User: What chemical problem does this site on the bacterial response regulator PleD pose for a nanobody?

Target sequence: MSGRKILIIDDEEKFCRAIKKALELKTDFQVLTATEGLEGVRLAKTQKPDVVLLDVMMPGMFGTDVAEKLSDDPATSSIPIIFVTAIIKQEEVEAKNYIAGGHSFIAKPVIIDDVIKKINEVL

Starting nanobody: QVQLVESGGGLVQAGGSLRLSCAASGSISNAFLVGWYRQAPGKQRELVAAIIIRDYLYYADSVKGRFTLSRDNAKNTVYLQMNSLKPEDTAVYYCNVFLPRRYWGQGTQVTVSS

Predicted starting complex, target first:
């Protein structure tokens, strides 16, 4: 689907830039980035992305706190969230088909084709 | 729906210890996050300690080495052992579980006097 809008919320600025560049090279996605949780919540509300890629471990505001804010606001509650985290290994995600608490995950370090695939699965 | 009931808060002198308990009304073994937040007056709520995605243990820098998080899966209970308490640990402590959605306990007051 062309023109889909993806918001990346991750405190690692270099990671945000790398994923944005890689997605824009391989897809027609419009990619927005935020390096702070509250900025991410604000962008989700104002820009209404089709998918949020959300880091779990962020200083000041964890991804679970961001996810709660998005879920509690009717303006953003329907937006699919994919968590991106170094806490789990990619083989754990693939082998067990495990979804902690019913959430979708991508393990760091990411492979961009897996990111694209996961985005298309939640759209 | 999961109900969370905290206990173990109170008043304690600096250097003392408290053990907080959080009893869940249902299974929390598959939760994204199980742990404790705290909120001091006039401050933002902060994550103190958590078990994240199976068995990853997180502790805030301010409590590392002093606080220990544990759980008893048979009792659906999470514990926070707080040692070497400081006045700056004074806050309301909230049990938190993040499953498909987030559940909060009512909070328990911890007051550390100097």
């Amino acid at each position: 689907m062309s023109g889909r809008k993806i918001l990346i919320i991750d405190d690692e600025e270099k990671f945000c830039r790398a994923i944005k560049k890689a997605l824009e090279l391989k897809t027609d996605f419009q990619v927005l980035t935020a390096t702070e949780g509250l900025e991410g919540v604000r962008l989700a509300k104002t820009q209404k992305p089709d998918v949020v890629l959300l880091d779990v471990m962020m200083p000041g505001m964890f991804g679970t706190d961001v996810a709660e804010k998005l879920s509690d606001d009717p303006a953003t509650s329907s937006i699919p969230i994919i968590f991106v985290t170094a806490i789990i290994k990619q083989e754990e995600v693939e082998a067990k088909n495990y979804i902690a608490g019913g959430h979708s995950f991508i393990a760091k370090p990411v492979i961009i084709d897996d990111v694209i695939k996961k985005i298309n699965e939640v759209l | 729906q999961v109900q969370l009931v905290e206990s173990g808060g109170g008043l304690v002198q600096a250097g003392g210890s408290l053990r907080l308990s959080c009893a869940a009304s249902g299974s929390i073994s598959n939760a994204f996050l199980v742990g404790w937040y705290r909120q001091a007056p006039g401050k933002q709520r902060e994550l103190v300690a958590a078990i994240i995605i199976r068995d990853y243990l997180y502790y805030a820098d301010s409590v590392k080495g002093r606080f220990t998080l544990s759980r008893d899966n048979a009792k659906n209970t999470v514990y926070l052992q707080m040692n070497s308490l400081k006045p700056e640990d004074t806050a309301v402590y909230y049990c938190n579980v993040f499953l498909p959605r987030r559940y909060w306990g009512q909070g328990t007051q911890v007051t550390v006097s100097s």

Model: The binder has to cover a hydrophobic surface while accommodating the charges beside it. The target presents nonpolar M57, F62, F83, I87, I88 and F105, along with polar T64 and H103 and acidic D65, E68 and E92. All structures and outcomes here are computed predictions, untested by experiment. Numbering is sequential along each chain and follows no antibody scheme.

User: What does A31F do in the binder's CDR1?

Model: Predicted affinity rises, and this variant becomes the current lead. The alanine has no stable target contact, while the phenylalanine grazes target I99, A100 and G101. Binder L33 also settles against target T64, and binder R54 is no longer close to the like charge of target K96. The ring makes so little contact that the benefit may be indirect.

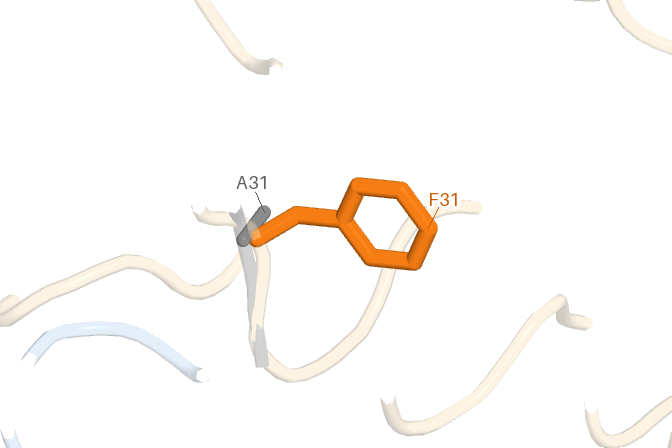
A31F is shown with the old side chain gray and the new one orange; target residues, blue in close-ups, are too distant to be drawn here. Here and below, any dashes link polar atoms that lie close in one sampled model; the discussion ignores those that don't recur across predictions.

User: What about adding S29E/Y56R/L99K?

Model: The calculation strongly disfavors it. In CDR2, Y56 rests on target M57 and I87. Arginine gives up M57 but keeps I87, hydrogen-bonds to its backbone and forms a salt bridge with target E92. Binder position 29 loses a faint contact with target I99, and position 99 loses its backbone hydrogen bond to target H103.

Binder N30 also loses its backbone bond to target G101, and binder F32 leaves target A100 and H103. These losses may outweigh the new salt bridge, though no single substitution can be blamed.

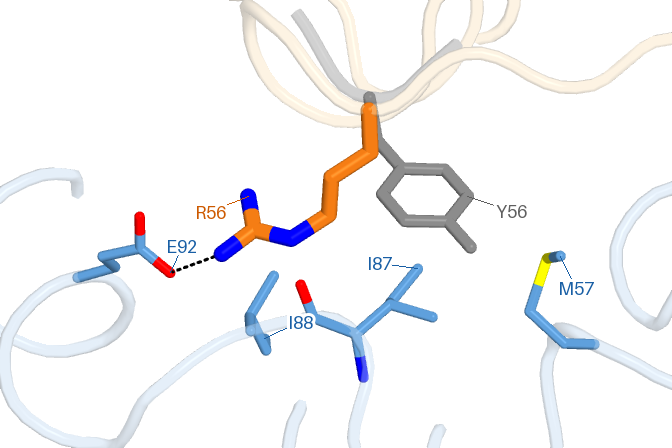
Y56R is shown with target M57, I87, I88 and E92.

User: How does I53Y fare in CDR2?

Model: Predicted affinity falls sharply against the A31F lead. Isoleucine nestles against target I87, I88, A100 and F105, whereas tyrosine keeps only I88 and A100. Binder R54 also returns to the vicinity of target K96. The long, flat side chain probably fits this hydrophobic patch less well than a compact, branched one.

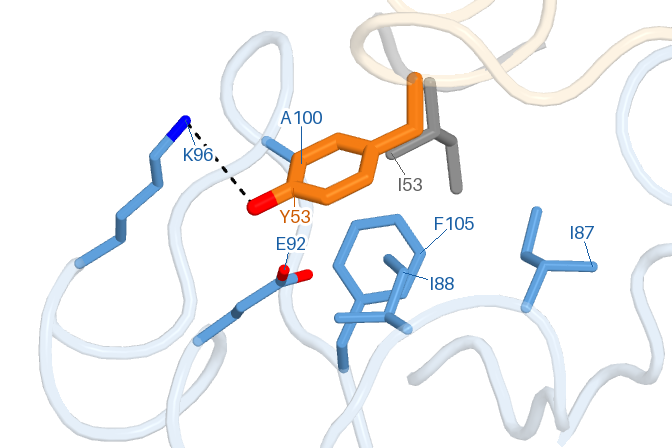
I53Y is shown with target I87, I88, E92, K96, A100 and F105.

User: And Y58A, in the same loop?

Model: This variant is disfavored. The tyrosine lies across target M57 and F62, while alanine reaches only F62. Binder I52 picks up target M57 and binder I53 meets target Y98, but binder R102 stops packing against target T64. The new contacts apparently cannot replace the ring's broad surface.

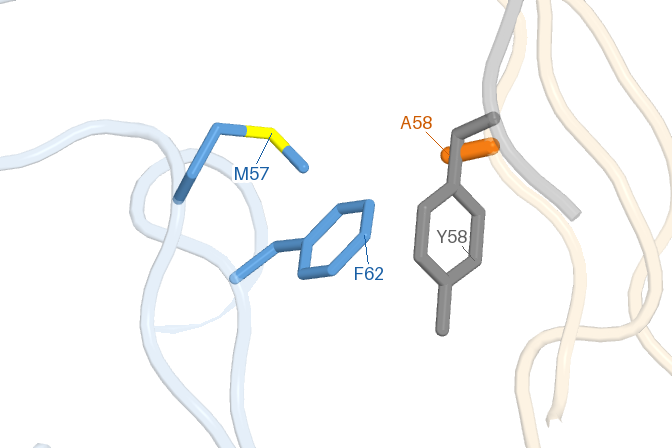
Y58A is shown with target M57 and F62.

User: What happens with F98Y/P100N/R102S in CDR3?

Model: The calculation favors it, so all three substitutions join A31F in the current lead. Binder Y98 keeps the phenylalanine's contacts with target T64 and H103 and adds A67. Position 100 stays peripheral, brushing target H103 but no longer G101. Binder L33 gains contact with target F62.

Binder S102 simply rests against target E68, giving up arginine's hydrogen bonds to T64 and salt bridges with D65 and E68. Those bridges appear dispensable in this combination, but the gain cannot be assigned to any one change.

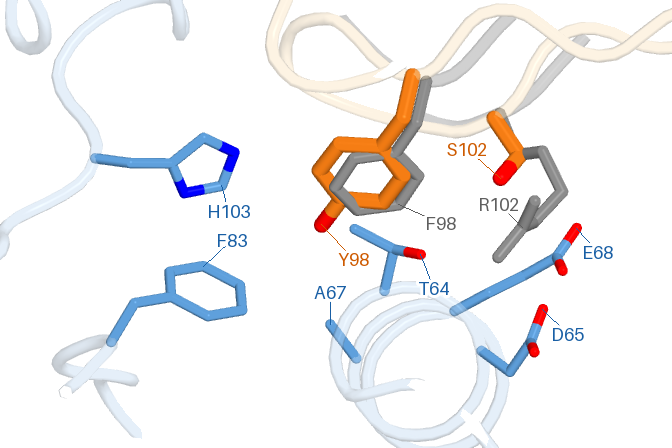
F98Y and R102S are shown with target T64, D65, A67, E68, F83 and H103.

User: What does Y58L do to that lead?

Model: It lowers predicted affinity. Leucine touches target M57 and F62 just as tyrosine does, and binder R45 gains a salt bridge with target E68, so the contacts alone do not explain the drop. Taken with Y58A, it suggests that an aromatic face suits the methionine and phenylalanine better than an aliphatic group.

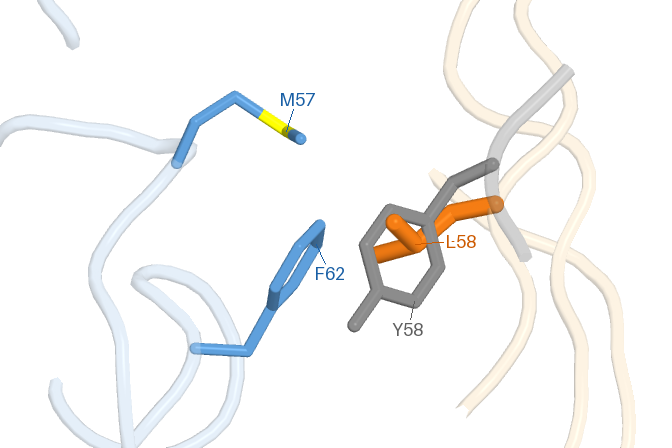
Y58L is shown with target M57 and F62.

User: How does I53Y behave now that CDR3 has changed?

Model: It is again disfavored. Tyrosine keeps target I87 and I88 this time, but trades F105 for E92. Binder Y98 gains a hydrogen bond to target H103 as binder L99 loses its own, and binder F32 and L33 come away from target F83 and T64, respectively. The larger ring seems to unsettle packing beyond its own position.

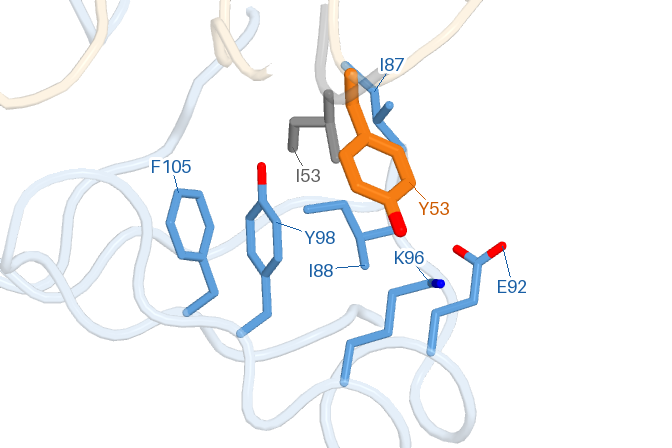
I53Y is shown with target I87, I88, E92, K96, Y98 and F105.

User: What about Y98Q in the binder?

Model: Predicted affinity drops steeply. The tyrosine sits against target T64, A67 and H103. With glutamine, the calculation cannot place the binder reliably, so there are no new contacts to describe. A flexible amide plausibly lacks the rigid packing surface that either phenylalanine or tyrosine supplies.

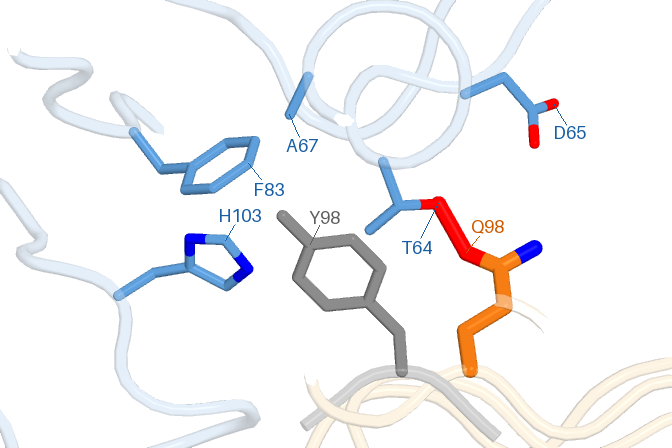
Binder Y98Q is shown with target T64, D65, A67, F83 and H103.

User: And I53D?

Model: That substitution is heavily disfavored. Aspartate keeps target I88 and hydrogen-bonds to target Y98, but loses I87 and F105 and brings a negative charge near E92. Binder Y98 gains packing with target F83 and a hydrogen bond to H103, while binder F32 and L99 lose their respective contacts with those residues. Lost hydrophobic packing and charge repulsion probably both contribute.

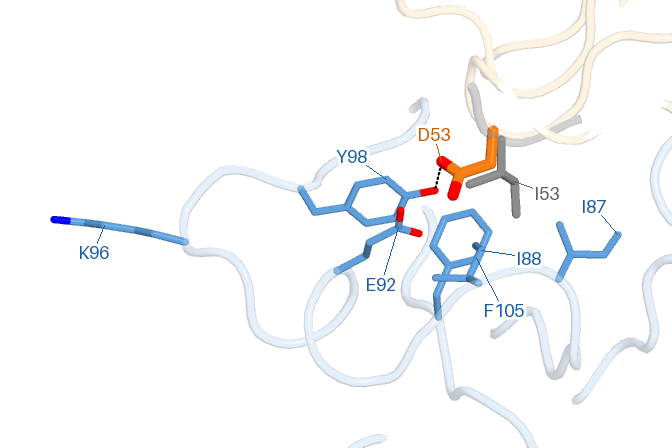
I53D is shown with target I87, I88, E92, K96, Y98 and F105.

User: What comes of S102Q in CDR3?

Model: Predicted affinity is essentially unchanged, and the current lead keeps serine. Glutamine still lies against target E68, adding a backbone hydrogen bond with it and a hydrogen bond to target D65. However, binder W104 loses its bond to E68, and binder L33 leaves target F62. The gains and losses may cancel.

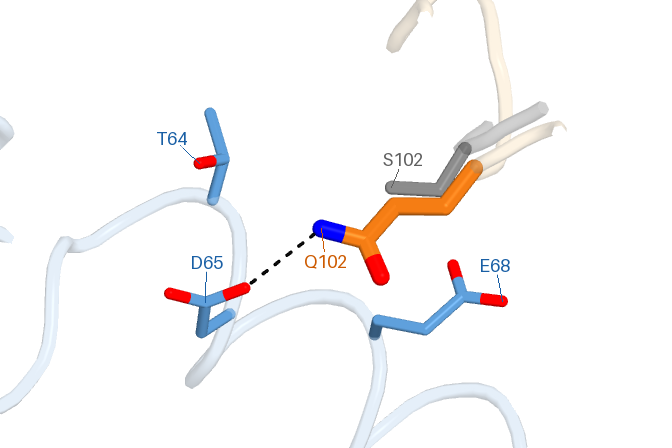
S102Q is shown with target T64, D65 and E68.

User: How about R54W in CDR2?

Model: The calculation disfavors it. Arginine sits near the positive charge of target K96, and tryptophan only skims that lysine. Removing a repulsion would be expected to help, so these contacts leave the result unexplained. One possibility is that the large ring finds little surface to bury against.

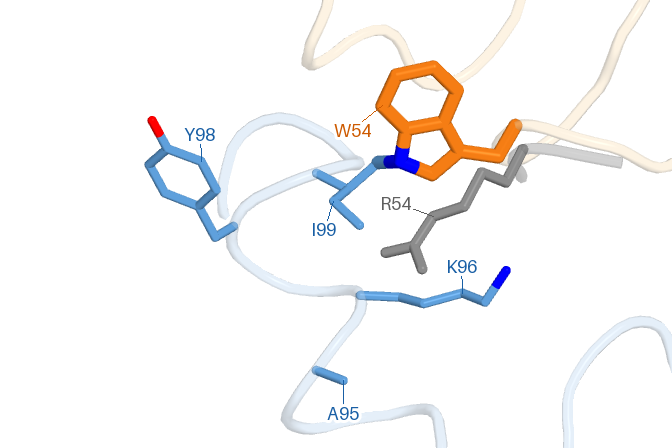
R54W is shown with target A95, K96, Y98 and I99.

User: What does I52R do?

Model: It causes a large fall in predicted affinity. This CDR2 isoleucine lies against target F62 and I87, and the arginine variant yields no trustworthy bound arrangement. A long, charged side chain is probably hard to accommodate between those nonpolar groups.

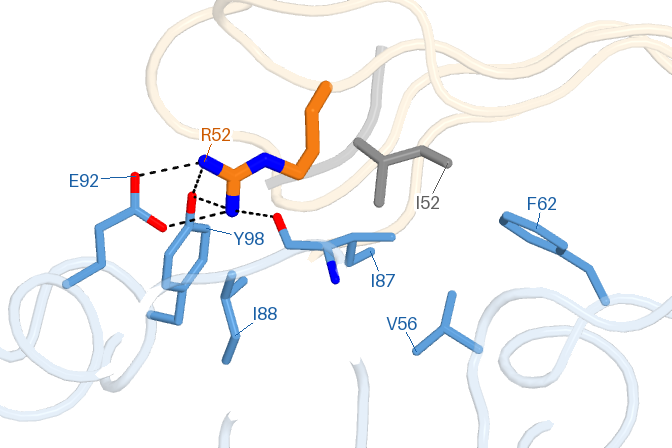
I52R is shown with target V56, F62, I87, I88, E92 and Y98.

User: And N100L in CDR3?

Model: Predicted affinity falls. Asparagine lightly touches target H103, and leucine makes similarly faint contact with target G101 and H103. The contacts offer no clear cause, although a mostly unburied hydrophobic side chain would have little to contribute.

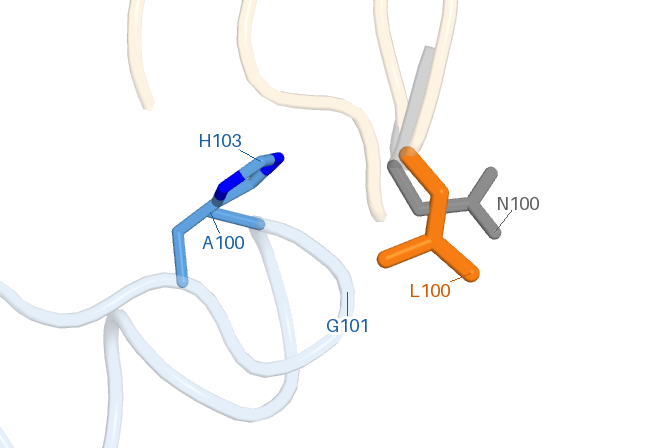
N100L is shown with target A100, G101 and H103.

User: What is the effect of F31L/L99T/N100S?

Model: The calculation puts it about level with the current lead, so it is not carried forward. Binder position 31 swaps a glancing contact with target I99 for one with A100, and binder S100 grazes target G101 as well as H103. Binder T99 preserves the backbone hydrogen bond to H103, which evidently does not require leucine. New contacts from binder R45 to target E68 and binder I53 to target Y98 bring no apparent net gain.

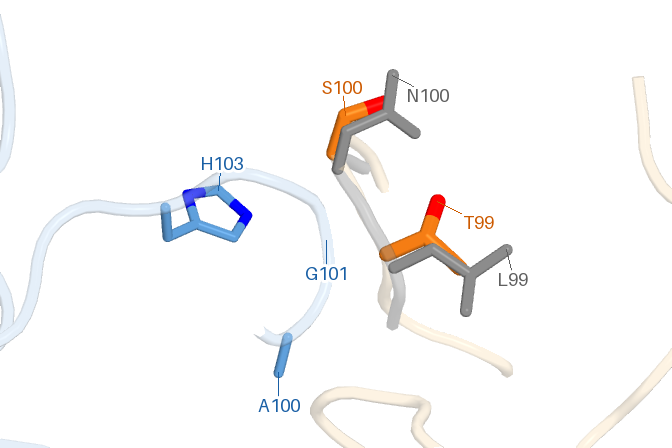
L99T and N100S are shown with target A100, G101 and H103.

User: How does N100E fare?

Model: Predicted affinity rises, and the substitution enters the current lead. Where asparagine brushes target H103, glutamate brushes both G101 and H103. Elsewhere, binder framework residue R45 forms a salt bridge with target E68. That bridge also appears in variants that do not improve, so the contacts do not settle why glutamate helps.

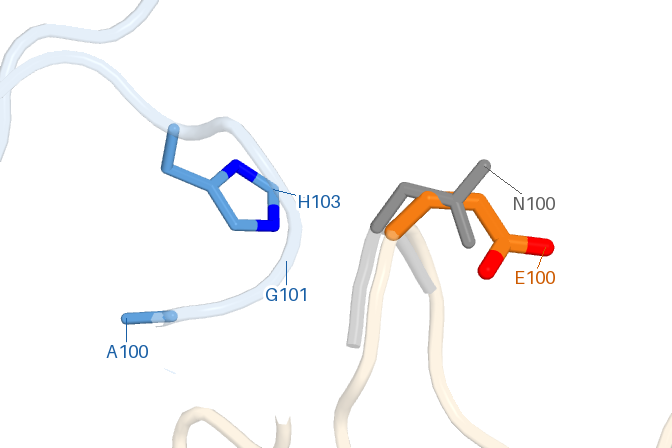
N100E is shown with target A100, G101 and H103.

User: What about I53K on this lead?

Model: It is strongly disfavored. Lysine touches target I88 and A100 but loses the isoleucine's contacts with I87 and F105. The hydrogen bonds from binder N30 to target G101 and binder S102 to target E68 disappear, as does binder F32's contact with target H103. As with aspartate, a charge seems poorly suited to this nonpolar patch.

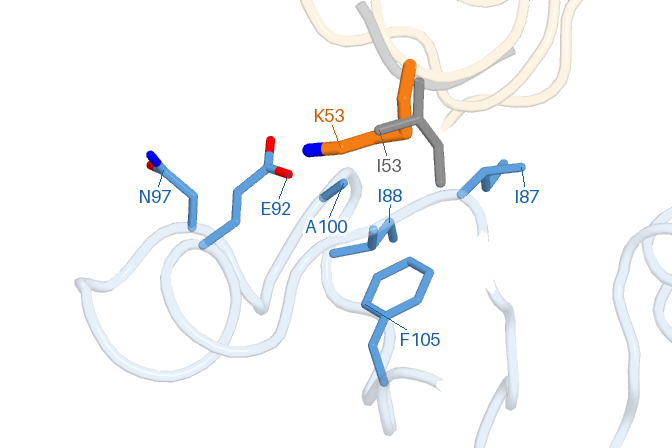
I53K is shown with target I87, I88, E92, N97, A100 and F105.

User: And I53S?

Model: Serine lowers predicted affinity. It keeps target I88 and hydrogen-bonds to target Y98, but loses I87 and F105, probably because it is too small to span the patch. Binder Y98 and L99 gain packing with target F83 and G101, respectively. Meanwhile binder F32 leaves target F83 and H103, and binder N30 loses its backbone bond to G101.

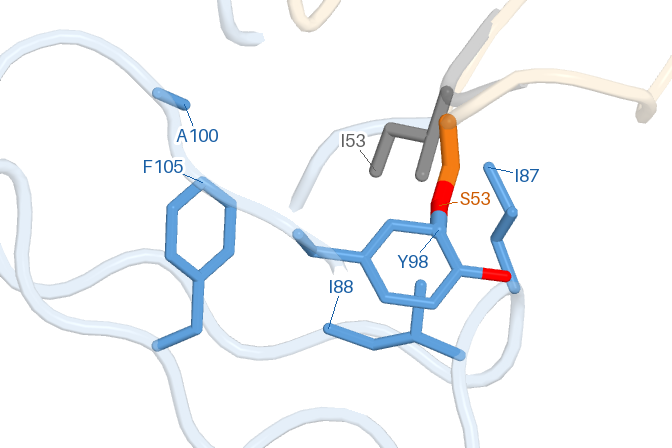
I53S is shown with target I87, I88, Y98, A100 and F105.

User: Which design comes out best overall?

Model: It is A31F/F98Y/P100E/R102S, with a confidently modelled interface and predicted affinity far above that of the starting nanobody.

Final sequence: QVQLVESGGGLVQAGGSLRLSCAASGSISNFFLVGWYRQAPGKQRELVAAIIIRDYLYYADSVKGRFTLSRDNAKNTVYLQMNSLKPEDTAVYYCNVYLERSYWGQGTQVTVSS

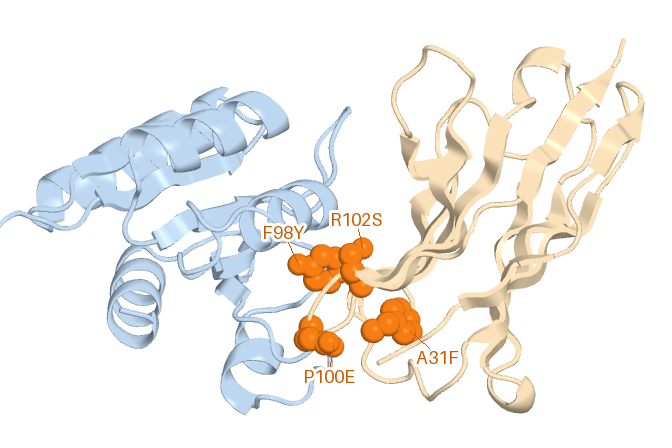
The final complex is shown with the target pale blue, the binder pale orange and the side chains that differ from the start as orange spheres.

User: What does this target want from a binder?

Model: The predictions favor a closely fitted hydrophobic core. In CDR2, that means isoleucine at 52 against target F62 and I87, isoleucine at 53 against I87, I88 and F105, and tyrosine at 58 over M57 and F62. Every replacement tried at 53 loses target F105 and is disfavored. In CDR3, they favor an aromatic ring at 98 against target T64, A67 and H103.

The best design also keeps binder F32 on the surface around target F83 and F105, and backbone hydrogen bonds from binder N30 and L99 to target G101 and H103, though no variant tests these in isolation. At the edge, neutral serine or glutamine serves at binder position 102, while framework Y37, R45 and W104 engage target D65 and E68. Glutamate is preferred to asparagine or leucine at binder position 100.

The predictions argue against charges like those tried at binder positions 52 and 53, removing the rings at 58 or 98, and bulky hydrophobic groups at 54 or 100. In these variants, a new hydrogen bond or salt bridge does not make up for disrupted core packing.